# Mutating a minibinder against a DUF192 protein

The target is a DUF192 domain-containing protein from Nitrosomonadaceae. Its binding site consists mostly of loops rich in aromatic residues and methionine, with a few charged helical residues and some strand residues.

Target sequence: MLRSLSIAIFVLLLPAQACADTPAPPPVITLRILDHTLTAEIAHTPAAREKGLMHRSALEQNRGMLFIFPTVDIYGMWMLNTAIPLSVAFLDEQGIILNIANMAPFSTVPHYSAKPAKYALEMNLGWFTEKGITVGHQAHGLDQAPVAE

Starting 70-residue binder: QLLPWSENPTEETYKILEKSYEEEKKKYEEKKASGETSEEELEEMKTGLKLMKKQLKLMKKELEKQEAQQ

In silico complex, binder last:
């Protein structure tokens, strides 16, 4: 007489949590400097500003990232975990370019704003020079930017 | 990307910036001693080192605050 022992397999069913870590696409803003239009992803939260363009493999032409700072101050940018060669323009509250720096991939040597800045705009390396954009030029469209968190 | 200010430092990001500071400090001292680097470039390097040192102090203060709150 074979009595079948029914082994009750207790399967721990974890709740179907929405553990999809796919973030919502970042908001974007259209900016204009001289006669050149660009589309910038917005980094206005502490987490978005810290992450920036880390782990990205490329930026499309005329795409970048606008960093929005909570206060006007001296800010530093670095290329930790950042493979895309970038240029950064630091902007005052009116969107005037204070200084531009070229940033080598993966470098952890910081690049600072020359004066207190409200924004930083990152573009592909050489984008500002290619467009004839320099210190004193103005980024237009910032009135549509969200408030920094 | 934005250097972590007092809001989001980690021991890892602190150590990375500290290493960069020491390397840049050594580079500055070598260039100063060589006499081949312009006064303008040396002053720019010195300003960057002061800012890095200030940021390291702010990061350390925040890390100590986080540890005390555990």
């Amino acid at each position: 007489m074979l009595r079948s022992l029914s082994i009750a397999i207790f399967v721990l069913l974890l709740p179907a949590q929405a553990c999809a870590d796919t973030p919502a696409p970042p908001p974007v803003i259209t900016l204009r400097i001289l006669d050149h239009t660009l589309t910038a992803e917005i980094a206005h939260t502490p987490a978005a500003r810290e992450k920036g363009l880390m782990h990205r493999s490329a930026l499309e032409q005329n795409r970048g990232m606008l960093f929005i700072f909570p206060t006007v101050d001296i800010y530093g940018m670095w290329m930790l975990n950042t493979a895309i060669p970038l240029s950064v323009a630091f902007l005052d509250e009116q969107g005037i370019i204070l200084n531009i720096a070229n940033m080598a991939p993966f470098s952890t040597v910081p690049h600072y704003s020359a004066k207190p800045a409200k924004y930083a705009l990152e573009m592909n390396l050489g984008w500002f020079t290619e467009k004839g954009i320099t210190v004193g030029h103005q980024a237009h469209g910032l009135d549509q930017a969200p408030v920094a968190e | 990307q934005l250097l972590p200010w007092s809001e989001n430092p980690t021991e890892e990001t602190y150590k990375i910036l500290e290493k960069s500071y020491e390397e840049e400090k050594k580079k500055y001292e070598e260039k100063k001693a060589s006499g081949e680097t312009s006064e303008e470039e040396l002053e720019e390097m010195k300003t960057g080192l002061k800012l890095m040192k200030k940021q390291l102090k702010l990061m350390k203060k925040e890390l100590e605050k986080q540890e005390a709150q555990q």

The binder meets this site with an N-terminal loop and two helices. All structures and effects on binding here are computed rather than measured. Each round mutates the parent, the best design so far, and only improvements are carried forward.

## Round 1: p.Leu3Pro and p.Leu51Val

Do p.Leu3Pro and p.Leu51Val reduce the binder's affinity? Yes, predicted affinity falls sharply. Binder Leu3 forms a backbone hydrogen bond with target Gly76 and lies against Trp78 and Pro110, while binder Leu51 touches target Tyr112. The mutant cannot be placed reliably. Proline lacks an amide hydrogen and may disrupt the backbone pairing, but neither mutation is tested alone.

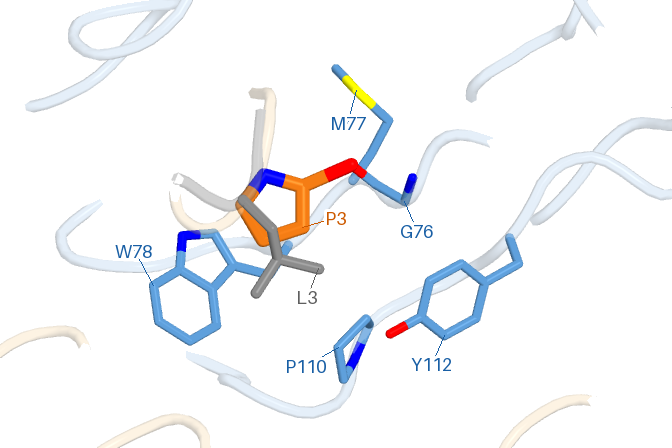
Here p.Leu3Pro appears with the old side chain gray, the new one orange, and target residues, including Gly76 and Trp78, blue. These views use one predicted model apiece and draw its polar contacts as dashes; the description keeps to bonds found in a majority of the models.

## Round 2: p.Trp5Met and p.Ser6Gly

Do p.Trp5Met and p.Ser6Gly impair binding? No, they improve predicted binding, and both enter the parent. In the binder's loop, Trp5 touches target Ile74, whereas Met5 touches target Tyr75. Neither residue at binder position 6 makes a lasting contact, and binder Gln55 loses its hydrogen bond to target Tyr112. The contacts leave the gain unexplained, though glycine might let the loop bend more comfortably.

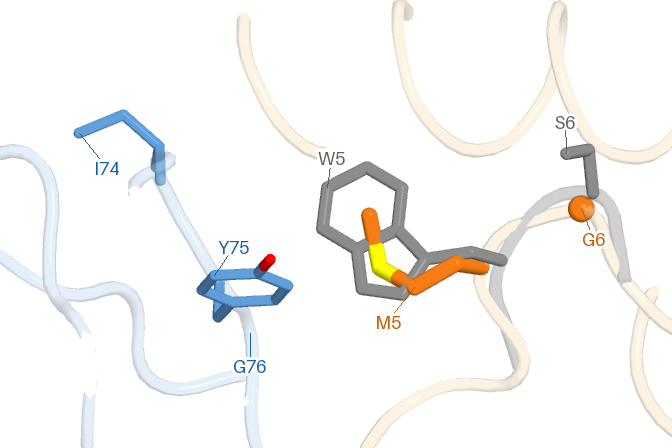
Mutations p.Trp5Met and p.Ser6Gly appear with target Ile74 and Tyr75.

## Round 3: p.Met52Val

Does p.Met52Val strengthen binding? No, predicted binding gets weaker. Either side chain reaches from the binder's second helix to target Pro110 and Tyr112. With valine, however, the binder shifts, and its Gln1 loses contact with target Lys51 and Gly52 and a hydrogen bond to the Leu53 backbone. Short, branched valine may fit less well than flexible methionine.

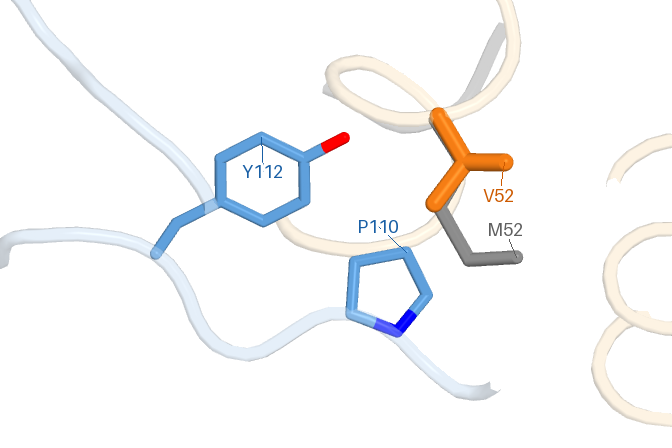
Target Pro110 and Tyr112 are drawn with p.Met52Val.

## Round 4: p.Met5Trp, p.Lys15Glu and p.Gly48Gln

Do p.Met5Trp, p.Lys15Glu and p.Gly48Gln help or harm binding? Neither, really, in the prediction. Binder Gly48 only grazes target Tyr112, while Gln48 rests on it and hydrogen-bonds to the target's Pro110 backbone. Binder position 5 trades target Tyr75 for glancing contacts, and position 15 stays uninvolved. Gains and losses may cancel.

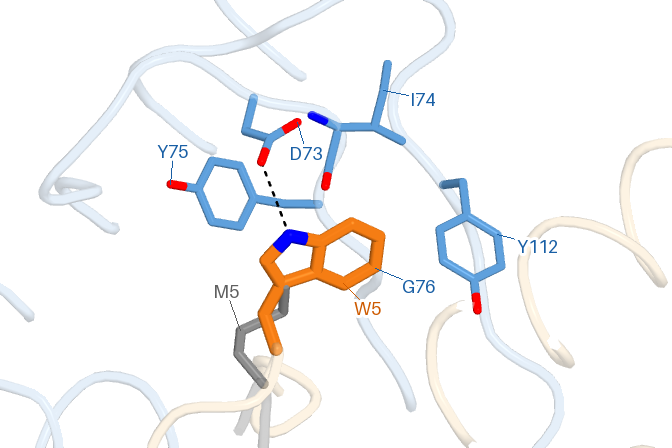
Mutation p.Met5Trp appears with target Asp73, Ile74 and Tyr75.

## Round 5: p.Thr13Tyr and p.Leu17Arg

Do p.Thr13Tyr and p.Leu17Arg reduce affinity? Yes, the predicted loss is large. Both positions, in the binder's first helix, still touch target Trp78, but Arg17 lacks leucine's contact with target Pro110, and binder Gln1 rearranges. A charge on this nonpolar patch could be costly, as could tyrosine's bulk.

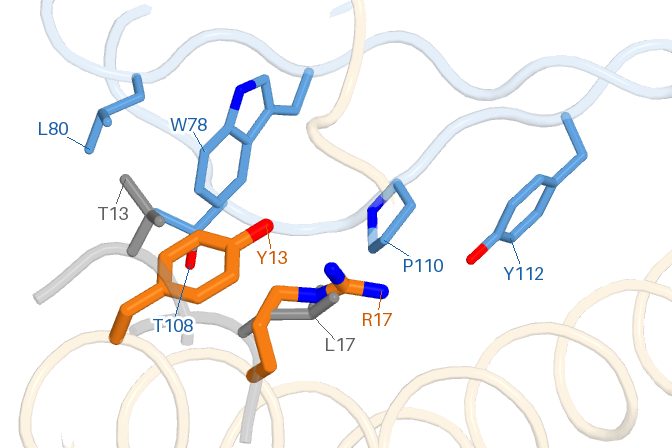
Mutations p.Thr13Tyr and p.Leu17Arg appear with target Trp78 and Pro110.

## Round 6: p.Gly48Leu

Does p.Gly48Leu impair binding? No, modelled binding improves, and the parent takes Leu48. This second-helix position now sits against target Tyr112, which glycine hardly reaches. Leucine probably helps by covering the aromatic ring and steadying the helix, even though binder Leu51 and Met52 lose contact with target Ile74 and Tyr112, respectively.

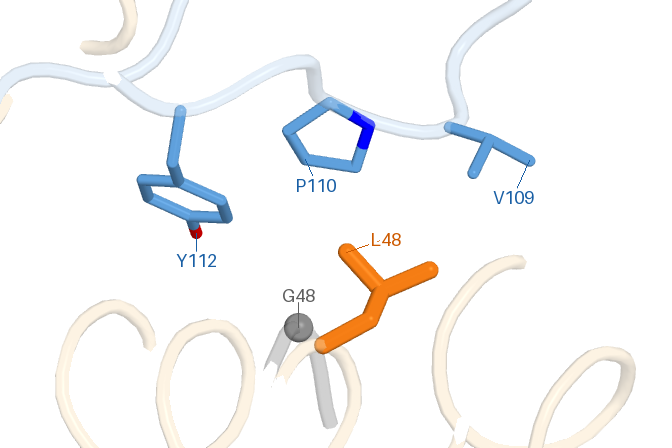
Target Val109, Pro110 and Tyr112 accompany p.Gly48Leu.

## Round 7: p.Leu2Ala and p.Ser20Thr

Do p.Leu2Ala and p.Ser20Thr strengthen binding? No, predicted binding stays about the same. Binder Ala2 keeps the backbone hydrogen bond to target Arg49 but exchanges target Phe69 and Tyr75 for Phe67. In the first helix, binder Thr20 keeps serine's hydrogen bond to the target's Thr108 side chain, loses the one to its backbone, and nestles against Thr108 and Val109.

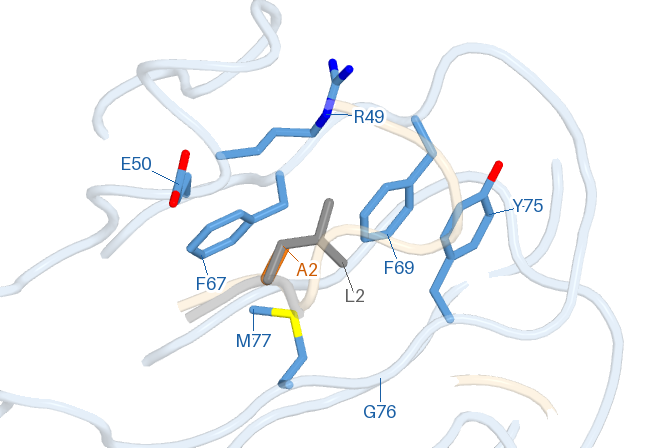
Mutation p.Leu2Ala appears with target Arg49, Phe67 and Phe69.

## Round 8: p.Glu7Lys, p.Ile16Val and p.Leu51Met

Do p.Glu7Lys, p.Ile16Val and p.Leu51Met help or harm binding? They are predicted to harm it. Reversing the charge at binder position 7 removes a salt bridge to target Arg49, and the binder's shorter Val16 no longer reaches target Leu80. Binder position 51 still touches target Tyr112. Either lost contact could explain the decline.

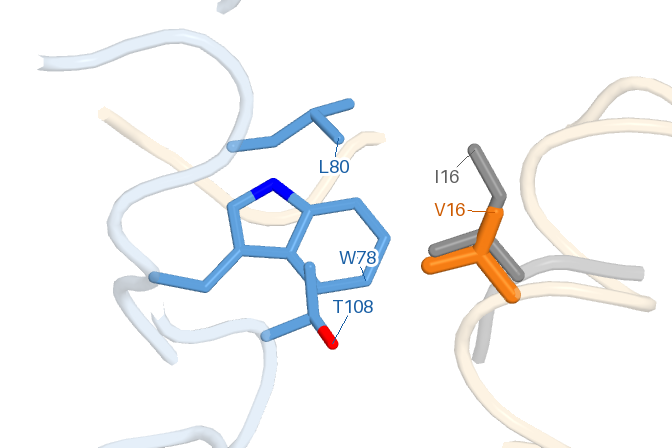
Target Trp78, Leu80 and Thr108 accompany p.Ile16Val.

## Round 9: p.Gln1Lys and p.Leu2Ala

Do p.Gln1Lys and p.Leu2Ala reduce affinity? No, computed affinity hardly moves. Binder Lys1 gives up glutamine's contacts with target Lys51, Gly52 and Leu53 and finds Glu50 and Leu80 instead. Binder positions 1 and 2 keep their backbone hydrogen bonds to target Trp78 and Arg49, which may matter more than the side chains.

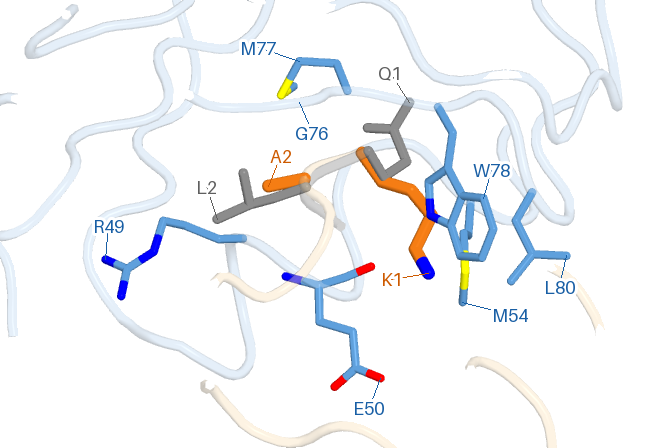
Mutations p.Gln1Lys and p.Leu2Ala appear with target Arg49, Glu50 and Trp78.

## Round 10: p.Leu2Ala

Does p.Leu2Ala alone impair binding? No, predicted binding is left intact. Binder Ala2 loses leucine's contacts with target Phe69, Tyr75 and Met77 but stays hydrogen-bonded to the Arg49 backbone. That hydrophobic packing therefore seems dispensable.

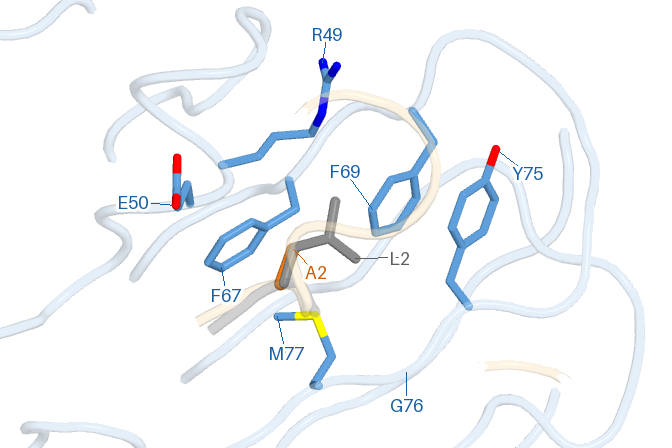
Target Arg49, Phe69, Tyr75 and Met77 accompany p.Leu2Ala.

## Round 11: p.Gln55His

Does p.Gln55His strengthen binding? No, modelled binding is much the same. In the binder's second helix, Gln55 merely brushes target Tyr112, whereas His55 lies against it and forms a hydrogen bond. An added polar contact may only repay the cost of displacing water.

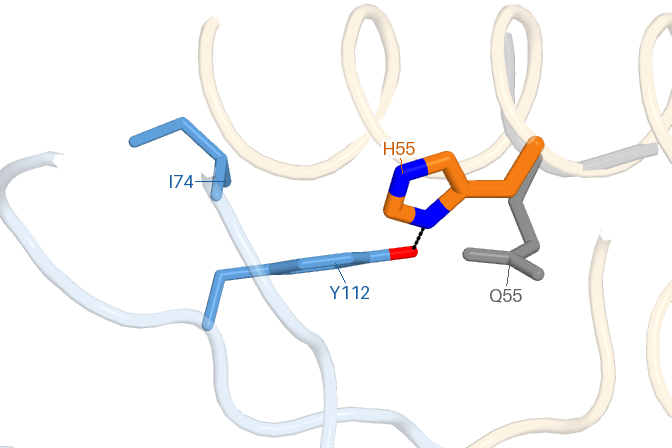
Mutation p.Gln55His appears with target Ile74 and Tyr112.

## Round 12: p.Leu3Val

Does p.Leu3Val help or harm binding? Neither, according to the prediction. Binder Leu3 engages target Gly76, Trp78 and Pro110, yet Val3 holds no consistent contact. Binder Met52 and Gln55 regain contacts with target Tyr112, which might compensate.

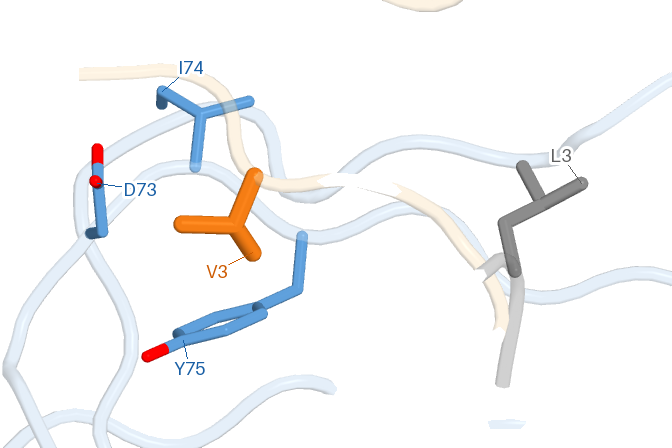
Mutation p.Leu3Val appears with target Asp73, Ile74 and Tyr75, the old binder overlaid on the new pose.

## Round 13: p.Ser20His

Does p.Ser20His reduce affinity? Yes, it lowers predicted affinity. Binder His20 keeps serine's hydrogen bonding to target Thr108 and adds packing against Thr108, Val109 and Pro110, so the local contacts do not explain the loss. Perhaps the ring is too bulky. Binder Gln1 loses some contacts, but it loses the same ones in neutral rounds.

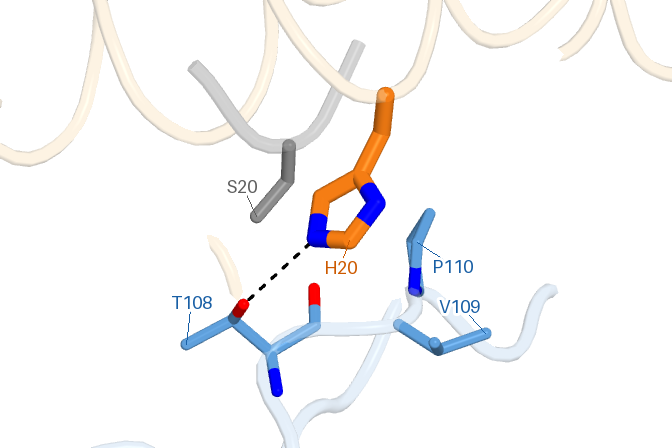
Target Thr108, Val109 and Pro110 accompany p.Ser20His.

## Round 14: p.Leu2Ala, p.Ser20Thr and p.Gln55His

Do p.Leu2Ala, p.Ser20Thr and p.Gln55His impair binding? No, expected binding is essentially unchanged. Binder Thr20 adds packing against target Thr108 and Val109, and binder His55 hydrogen-bonds to target Tyr112, while binder Ala2 trades target Tyr75 for Phe67. These previously tolerated mutations remain neutral together.

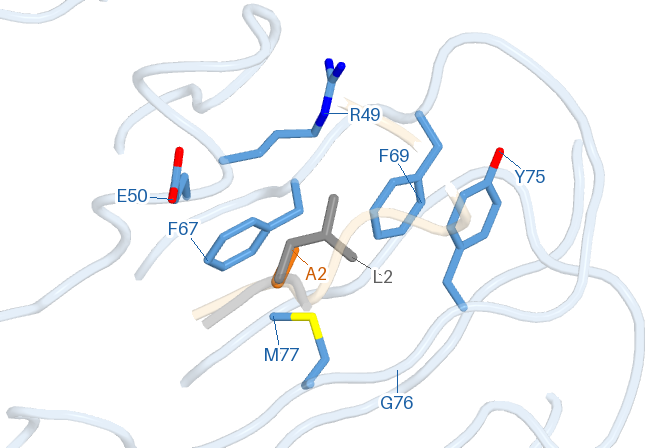
Mutation p.Leu2Ala appears with target Phe67, Phe69 and Tyr75.

## Round 15: p.Met5Trp

Does p.Met5Trp strengthen binding? No, predicted binding stays level. Binder Trp5 keeps methionine's contact with target Tyr75 and adds Asp73. Since restoring tryptophan costs little, the gain in round 2 may owe more to binder Gly6.

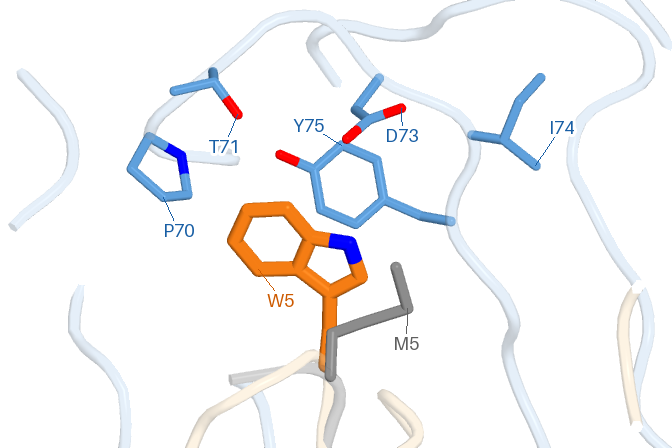
Target Asp73 and Tyr75 are drawn with p.Met5Trp.

## Round 16: p.Met5Val, p.Ser20Thr and p.Gln55His

Do p.Met5Val, p.Ser20Thr and p.Gln55His help or harm binding? They are predicted to help, and all three join the parent. Binder Thr20 again meets target Thr108 and Val109, and binder His55 packs against and hydrogen-bonds to target Tyr112. Binder Val5 lets go of target Tyr75, while binder Pro4 gains target Glu50 and Trp78. The loop may settle better with valine, but that mutation is never tested alone, so the credit belongs to the combination.

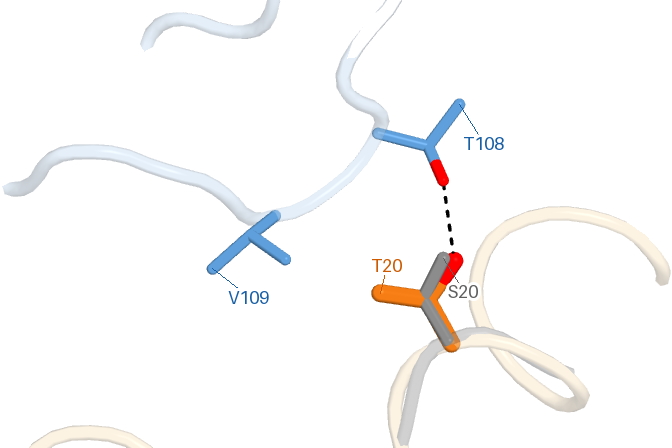
Mutation p.Ser20Thr appears with target Thr108 and Val109.

## Round 17: p.Leu2Lys

Does p.Leu2Lys reduce affinity? No, predicted affinity holds about steady. Binder Lys2 loses target Met77 but retains Phe69, Tyr75 and the backbone hydrogen bond with Arg49. Lysine's hydrocarbon stem plausibly stands in for leucine at this tolerant position.

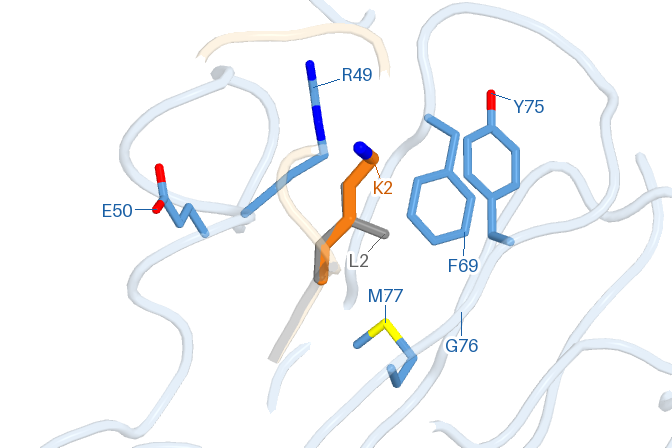
Target Arg49, Phe69 and Tyr75 accompany p.Leu2Lys.

## Round 18: p.Glu7Asp

Does p.Glu7Asp impair binding? No, computed binding is preserved. Like glutamate, binder Asp7 touches target Pro46 and forms a salt bridge with target Arg49, suggesting that charge matters more than length here.

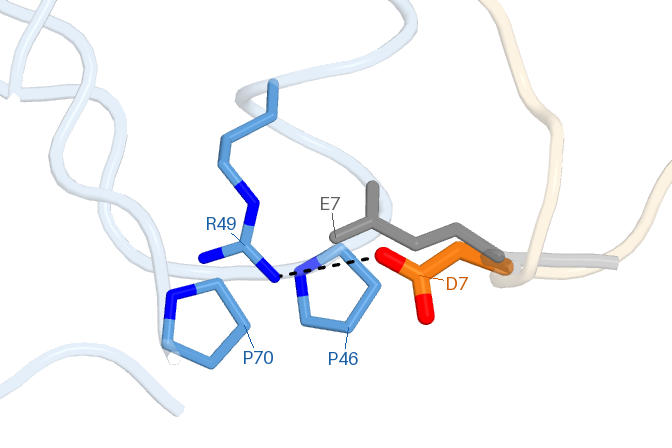
Mutation p.Glu7Asp appears with target Pro46 and Arg49.

## What the target wants

The best design comes from round 16 and is predicted to bind far better than the start, with a confidently modelled interface. Its net mutations are p.Trp5Val, p.Ser6Gly, p.Ser20Thr, p.Gly48Leu and p.Gln55His.

Final binder: QLLPVGENPTEETYKILEKTYEEEKKKYEEKKASGETSEEELEEMKTLLKLMKKHLKLMKKELEKQEAQQ

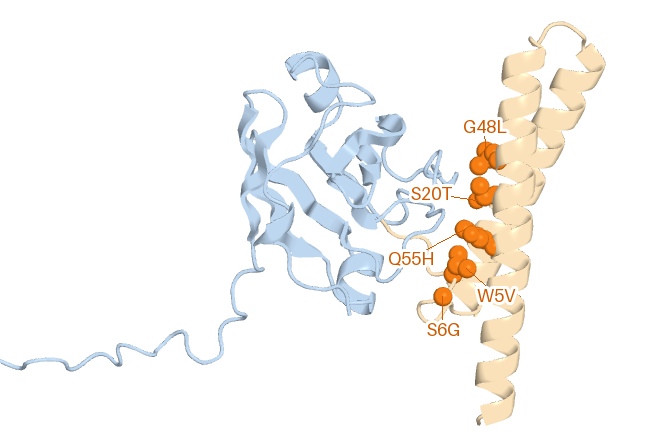
The final complex shows the target pale blue, the binder pale orange, and side chains that differ from the start as orange spheres.

The predictions favor a binder loop whose first three residues form backbone hydrogen bonds with target Trp78, Arg49 and Gly76, with some freedom in their side chains. They also favor an acidic residue at binder position 7, facing target Arg49, and possibly valine and glycine at positions 5 and 6.

In the first helix, the preferred design covers target Trp78 with binder Thr13 and the nonpolar Ile16 and Leu17, while a small hydroxyl-bearing side chain at position 20 meets target Thr108. In the second, binder Leu48, Leu51 and His55 surround target Tyr112, and binder Met52 covers target Pro110. Leucine at 48 is the only gain isolated to one mutation.

The predictions disfavor histidine at binder position 20 and valine at 52. Binder Pro3 with Val51, Tyr13 with Arg17, and Lys7 with Val16 and Met51 are also best avoided, though the evidence applies only to those combinations.